Scientist: The target is a PqqD family protein from Oscillospiraceae, with this sequence: MKLNKNFLMHTTGNQTVIVPTGNAGFSGIVQGNETFGVILGLLKEDTTEQQIIDKMSEQYDVSRSEIEKDVVGVIGRLRKIGAIDE

The starting minibinder is: SKKFRVEVFQGGGPNMRIYYLKPKSEEERQQTLKNIKKFYDYFLKNSDKKDESYQGIKELLEDIIEYLESQ

Folding the sequences together gives this model.
Amino acid sequence: MKLNKNFLMHTTGNQTVIVPTGNAGFSGIVQGNETFGVILGLLKEDTTEQQIIDKMSEQYDVSRSEIEKDVVGVIGRLRKIGAIDE
Amino acid sequence: SKKFRVEVFQGGGPNMRIYYLKPKSEEERQQTLKNIKKFYDYFLKNSDKKDESYQGIKELLEDIIEYLESQ
Repeated sequence: MKLNKNFLMHTTGNQTVIVPTGNAGFSGIVQGNETFGVILGLLKEDTTEQQIIDKMSEQYDVSRSEIEKDVVGVIGRLRKIGAIDE
Repeated sequence: SKKFRVEVFQGGGPNMRIYYLKPKSEEERQQTLKNIKKFYDYFLKNSDKKDESYQGIKELLEDIIEYLESQ
């Protein structure tokens, strides 16, 4: 899976936004915190939820279960708006 | 035929906020533009310009407005 090509990602300070383009099928915006931005950065290339969780668990001194909850939540919501390309 | 309308969701959970606007027609695009312009004006008047998130949110709203107006 990766970020759908019709969604642009932009990070400013501690905030990351996704702006749909063309016929993305979503008319709106997404804005997220630093955790959101890290997950989106890993979605720039084809990956899996497990690989995202593994990489974040290596970088942050936070429990794997907390990281998994955040990753599953963000990806699930991104799928609902059509932002994930399988 | 279903009526088109602008819809804003503040879903997304603890790490993200989704503004889901749902325009599906030229008329919905114009309504979305109106709603974003109203929010943009309110945001400019009621936000601390020194806030780190201020410039990013401002630019995002401006980008959406410009995109919708150019259609």

Colleague: Every structure here, and every gain, loss or tie in binding, is a computed estimate rather than a measurement.

Scientist: What is the expected outcome of the first trial, p.Lys22Leu + p.Pro23Leu in the binder?

Colleague: The variant is predicted to bind much more weakly than the starting design, our template. In the template's loop, Lys22 has no lasting target contact, while the backbone of Pro23 hydrogen-bonds to target Ser27. The variant cannot be placed reliably. Losing proline's rigidity may loosen the loop, but the two substitutions cannot be separated.

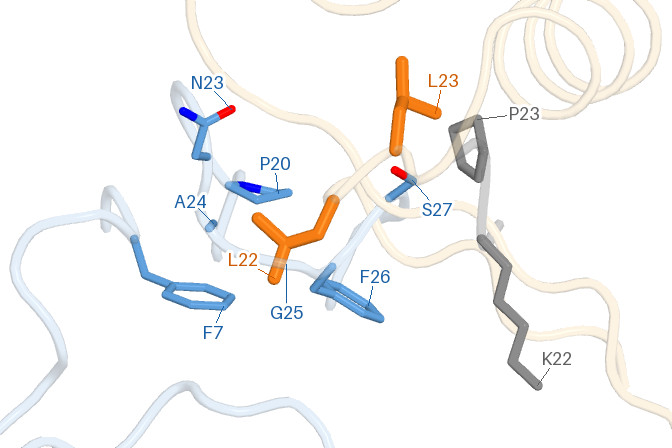
Substitutions p.Lys22Leu + p.Pro23Leu overlaid on the template's pose near target Phe26 and Ser27, with old side chains gray, new ones orange and target residues blue. Throughout, dashed lines are the polar contacts of just the one model drawn; some don't hold up in repeat predictions, and the text doesn't count them.

Scientist: Would p.Leu60Ala bind less well than the template?

Colleague: Yes, it is predicted to. Binder Leu60 rests against target Ile29, and with alanine the binding mode becomes uncertain. A methyl group is probably too short to cover that hydrophobic side chain.

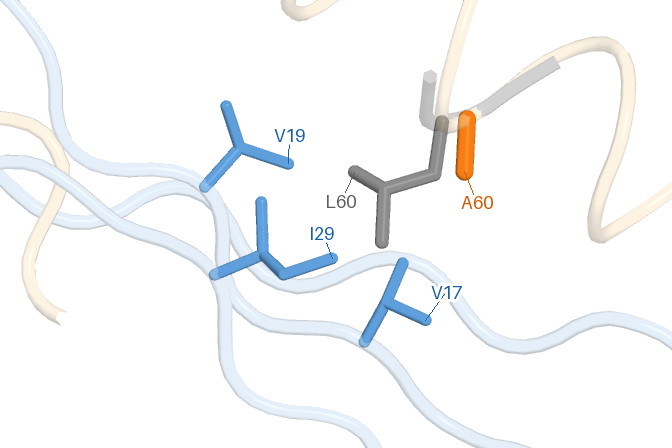
Substitution p.Leu60Ala overlaid on the template's pose, with target Val17, Val19 and Ile29.

Scientist: Should p.Met16Arg + p.Pro23Met go into an affinity-maturation round?

Colleague: No; the pair seems to undermine predicted binding severely. Met16, on the binder's second strand, nestles among target Val30, Phe36, Val74, Arg77 and Leu78. No dependable complex emerges for the variant. Arginine would bring charge into a mostly greasy pocket beside another arginine, though replacing Pro23 could also contribute.

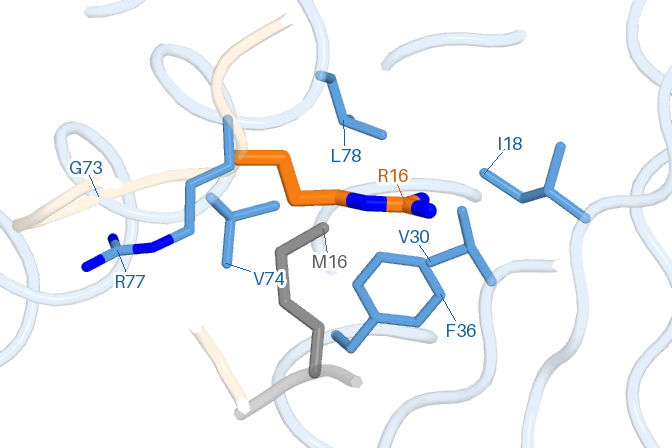
Substitution p.Met16Arg overlaid on the template's pose, among target Val30, Phe36, Val74, Arg77 and Leu78.

Scientist: Rank p.Ile64Arg against the template: which is predicted to bind more strongly?

Colleague: The template, by prediction. Binder Ile64 has no persistent target contact here, yet arginine leaves the docking unresolved. Lost contacts do not explain this; perhaps a charge is unwelcome near target Val19 and Ile29.

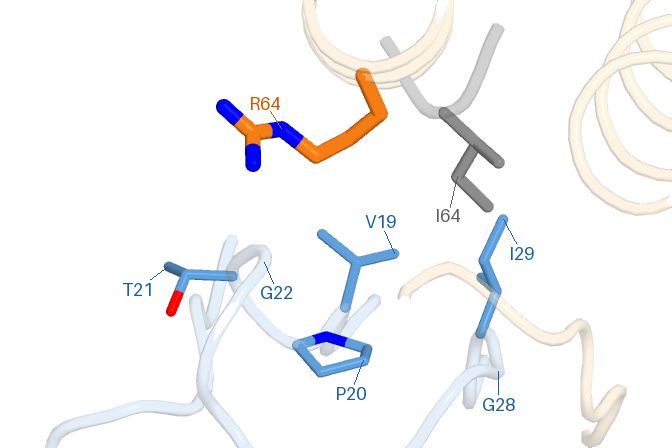
Substitution p.Ile64Arg near target Val19, Pro20 and Ile29.

Scientist: Is p.Ile18Tyr predicted to be the better binder?

Colleague: No, it is predicted to be far worse. Ile18, on the binder's second strand, fits against target Phe26, Val30 and Ile81. With tyrosine there is no trustworthy placement, suggesting that this hydrophobic patch cannot accommodate a large ring with a polar tip.

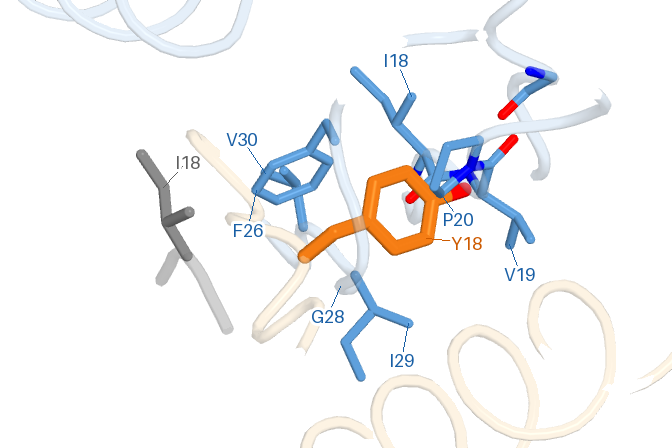
Substitution p.Ile18Tyr overlaid on the template's pose, near target Phe26 and Val30.

Scientist: What do you expect from p.Ile18Ala?

Colleague: Predicted binding is diminished, though less severely than with tyrosine. The arrangement is again uncertain. Alanine presumably leaves a gap where isoleucine meets target Phe26, Val30 and Ile81, so the position seems to need a close fit.

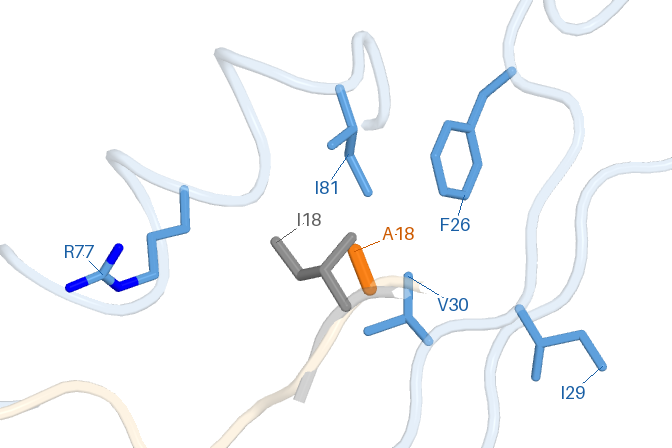
Substitution p.Ile18Ala with target Phe26, Val30 and Ile81.

Scientist: Would p.Lys22Phe bind less well than the template?

Colleague: No, about as well in the model. Unlike lysine, the ring leans on target Ser27. The binder shifts, and its Pro14 reaches target Asp70 and Val74, but its Gly12 loses a hydrogen bond to target Arg77 and its Asn15 loses those to target Asn33. Gains and losses may cancel, and the template stays.

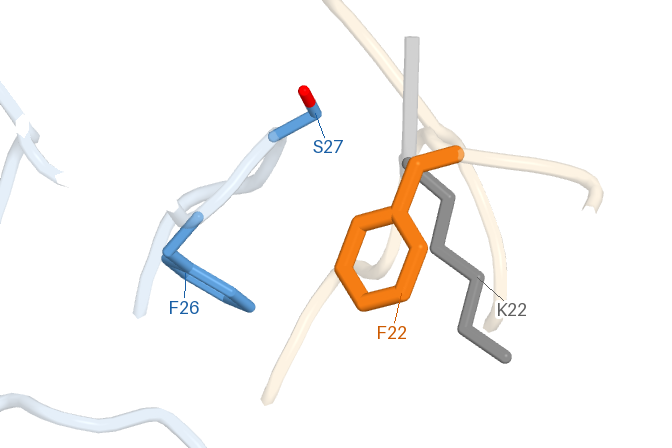
Substitution p.Lys22Phe beside target Phe26 and Ser27.

Scientist: Does p.Arg17Leu + p.Ile18Leu belong in a maturation round?

Colleague: No; predicted binding falls sharply. Binder Arg17 pairs backbone to backbone with target Gln31, next to the hydrophobic contacts of Ile18, and the variant finds no convincing fit. Leucine branches differently from isoleucine and favors strands less, which might matter, but neither substitution is isolated.

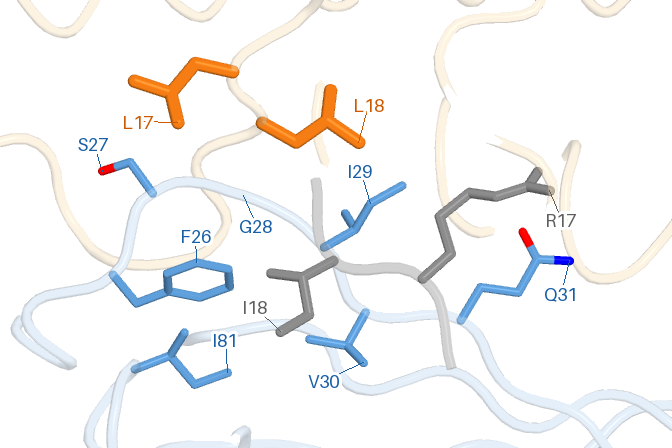
Substitutions p.Arg17Leu + p.Ile18Leu overlaid on the template's pose, with target Phe26, Val30, Gln31 and Ile81.

Scientist: Which ranks higher, p.Tyr19Pro or the template?

Colleague: The template is predicted to bind far more strongly. Binder Tyr19 lies against target Ile29 and shares backbone hydrogen bonds with it, joining the two proteins' strands. Proline has no amide hydrogen to donate and distorts strands, which probably explains why no clear complex forms in the model.

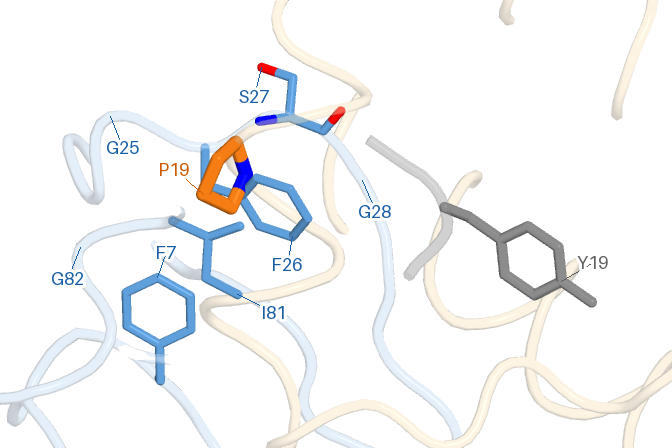
Substitution p.Tyr19Pro overlaid on the template's pose, near target Phe26, Ser27 and Gly28.

Scientist: Does p.Ile57Tyr come out as the better binder?

Colleague: No, it is predicted to be worse. Binder Ile57 only grazes target Gln31, and the tyrosine variant's position is poorly defined. So light a contact does not explain the loss, although the extra bulk could be awkward.

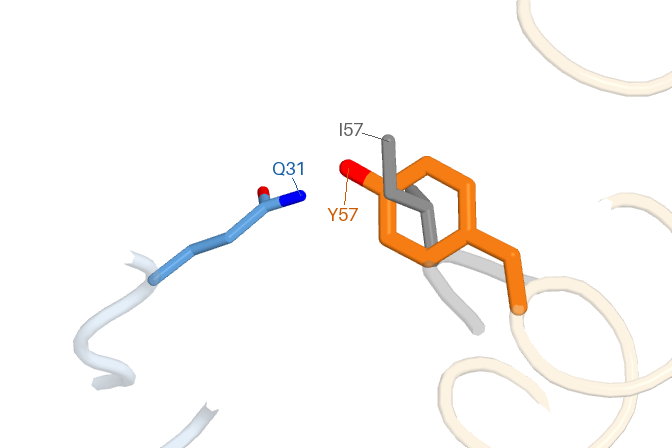
Substitution p.Ile57Tyr overlaid on the template's pose, beside target Gln31.

Scientist: What is the likely outcome of p.Glu52Val + p.Leu60Tyr?

Colleague: Binding is predicted to weaken. Binder Glu52 just brushes target Gly13, whereas Leu60 covers target Ile29. The variant has no settled orientation. Tyrosine may be too large where alanine seems too small, but the valine could share responsibility.

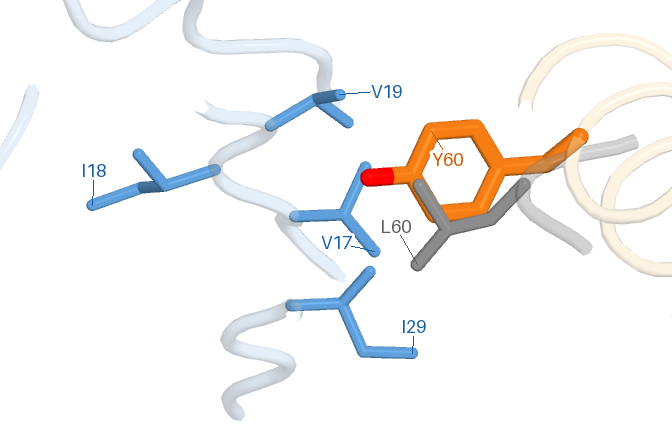
Substitution p.Leu60Tyr overlaid on the template's pose, with target Val17, Val19 and Ile29.

Scientist: Is p.Glu52Tyr predicted to be a weaker binder than the template?

Colleague: No, it is expected to bind about as well. A faint contact with target Gly13 gives way to one with target Asn14, the binder moves, and its Gly12 loses the hydrogen bond to target Arg77. Binder position 52 seems too peripheral for a ring to add much, so the template is unchanged.

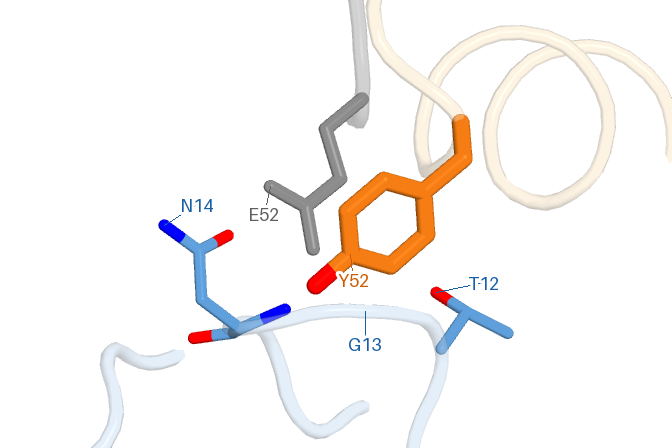
Substitution p.Glu52Tyr near target Thr12, Gly13 and Asn14.

Scientist: Should p.Met16Ala + p.Leu21Ala go forward to maturation?

Colleague: No; it seems to reduce predicted binding. Binder Met16 fills the pocket around target Phe36, while Leu21 pairs its backbone with target Ser27 and touches Ser27 and Gly28. With both trimmed, the docking is doubtful. Alanine can still make backbone bonds, so lost packing at either site is the likelier cause.

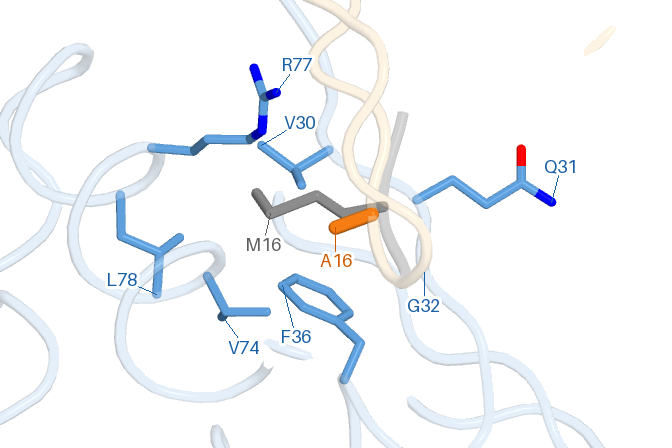
Substitution p.Met16Ala among target Val30, Phe36, Val74, Arg77 and Leu78.

Scientist: How does p.Gly11Arg + p.Arg17Tyr rank against the template?

Colleague: The variant appears much stronger in the predictions and becomes the template. Gly11, on the binder's first strand, has no stable target contact; Arg11 forms salt bridges with Glu66 and Asp70 on a target helix and lies along Lys69 and Asp70. Tyr17 keeps the backbone pairing with target Gln31.

The binder also shifts: its Glu7 forms a salt bridge with target Arg77, and its Phe9 settles onto target Gly73 and Val74. In exchange, binder Gly12 loses its bond to Arg77, and Asn15 loses one hydrogen bond to target Asn33 and its contact with Thr35. Matching charges along the helix is a plausible explanation, but neither substitution can be credited alone.

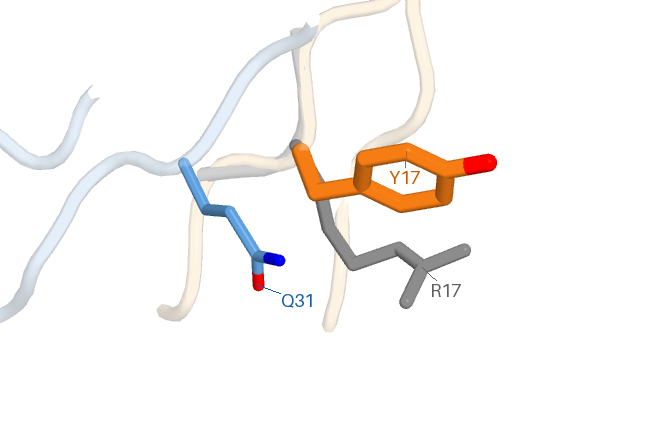
Substitution p.Arg17Tyr beside target Gln31.

Scientist: Is p.Glu7Asp + p.Ile18Gln predicted to beat this template?

Colleague: No, it is predicted to be much worse, with no reliable binding mode. Aspartate keeps the charge of binder Glu7 but may be too short to reach target Arg77. Glutamine puts a polar amide where Ile18 meets target Phe26 and Val30. Either could be costly.

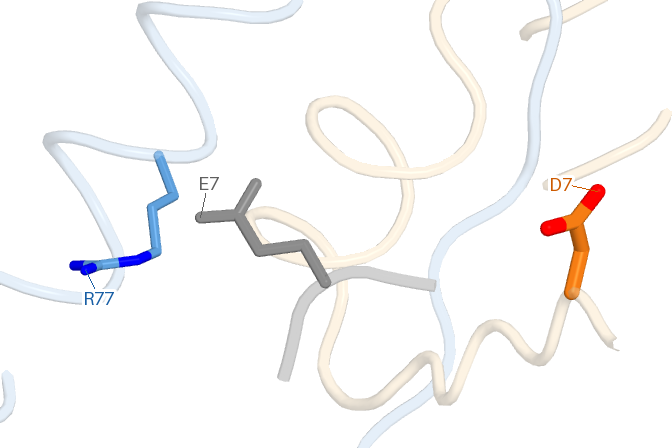
Substitution p.Glu7Asp overlaid on the template's pose, beside target Arg77.

Scientist: What should we expect of p.Glu7Gln + p.Ile64Tyr?

Colleague: Predicted binding is greatly diminished, and the model cannot seat the variant with any certainty. Glutamine lacks the charge for the salt bridge to target Arg77. Binder Ile64 now touches target Ile29, where tyrosine may be a poorer fit. The two effects are confounded.

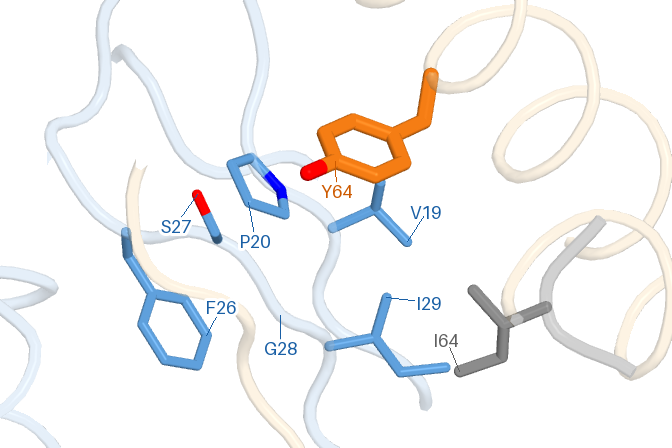
Substitution p.Ile64Tyr overlaid on the template's pose, near target Val19, Pro20 and Ile29.

Scientist: Would p.Glu59Lys bind less well than the template?

Colleague: Yes, far less well by prediction. Neither residue holds a target contact at this binder position. Elsewhere, binder Ser53 gains a contact with target Thr12, but Arg11 loses its salt bridge to target Glu66, Gly13 its hydrogen bond to target Asn33, and Pro14 its contact with target Thr35. The charge reversal seems to act indirectly, by a route the contacts do not reveal.

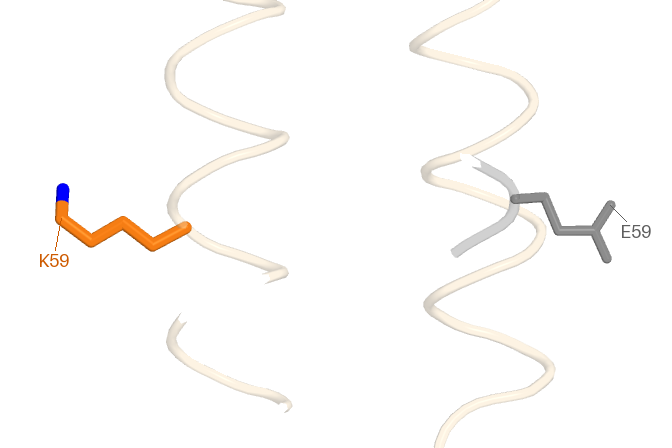
Substitution p.Glu59Lys with the template laid onto the variant's pose and no target residue close enough to draw.

Scientist: Should p.Pro14Leu go into a maturation round?

Colleague: Yes; it seems to boost predicted binding and becomes the template. Pro14, at the start of the binder's second strand, touches target Thr35, Asp70 and Val74. Leucine keeps these contacts and also reaches target Phe36. Binder Gly13 gains a backbone hydrogen bond to target Thr35, and Tyr19 a hydrogen bond to target Gln31. A longer hydrophobic side chain on a freer backbone probably suits this edge of the pocket.

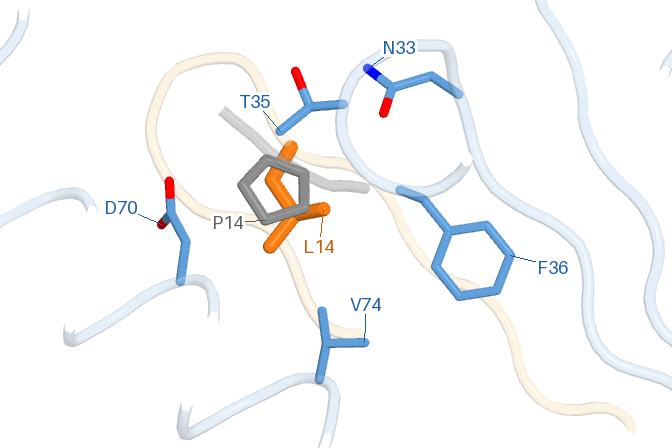
Substitution p.Pro14Leu with target Thr35, Phe36, Asp70 and Val74.

Scientist: Rank p.Leu14Pro + p.Ile57Val against the template.

Colleague: The template is expected to bind much more strongly. Restoring proline gives up the contact with target Phe36, and binder Gly13 loses its bond to target Thr35. Binder Ile57 now touches target Gln15 and Val17, but the shorter valine reaches only Val17. The reversal fits the previous trial, and the valine may add to the loss.

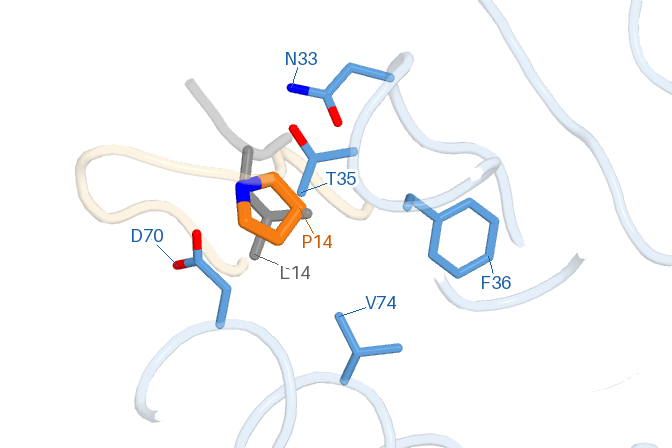
Substitution p.Leu14Pro with target Thr35, Phe36, Asp70 and Val74.

Scientist: Which design is best overall?

Colleague: The one carrying p.Gly11Arg + p.Pro14Leu + p.Arg17Tyr, which is predicted to bind far better than the start, with a confidently modelled interface: SKKFRVEVFQRGGLNMYIYYLKPKSEEERQQTLKNIKKFYDYFLKNSDKKDESYQGIKELLEDIIEYLESQ

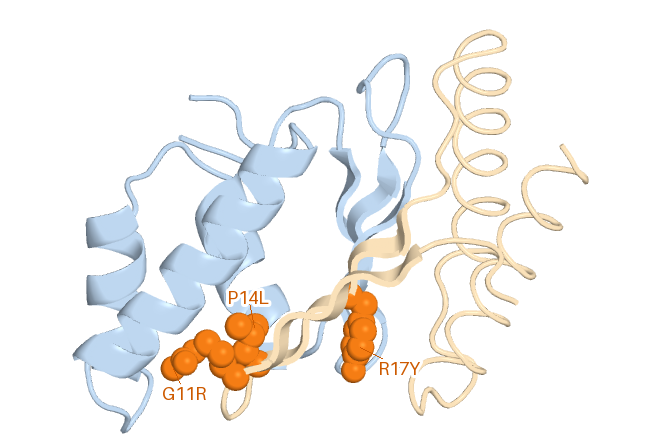
The whole final complex, with the target pale blue, the binder pale orange and side chains that differ from the start as orange spheres.

Scientist: What does this target want from a binder?

Colleague: The predictions favor a strand that pairs with the target's backbone, through binder positions 15, 17, 19 and 21 opposite target Asn33, Gln31, Ile29 and Ser27. Well-fitted hydrophobic side chains support it: Leu14 and Met16 around target Phe36 and Val74, and Ile18 against target Phe26 and Val30.

Along the target's helix, they favor binder Arg11 facing Glu66 and Asp70, Phe9 over Gly73 and Val74, and Glu7 facing Arg77 and Lys80, though none of these is tested singly. On the other flank, binder Phe39 and Ile57 cover target Val17, and Ile64 meets target Ile29.

They argue against proline at binder position 14 or 19, a much larger or smaller residue at 18, tyrosine at 57, alanine at 60, and positive charge at 59 or 64. Aromatic rings at 22 and 52 appear tolerated, but bring no predicted gain.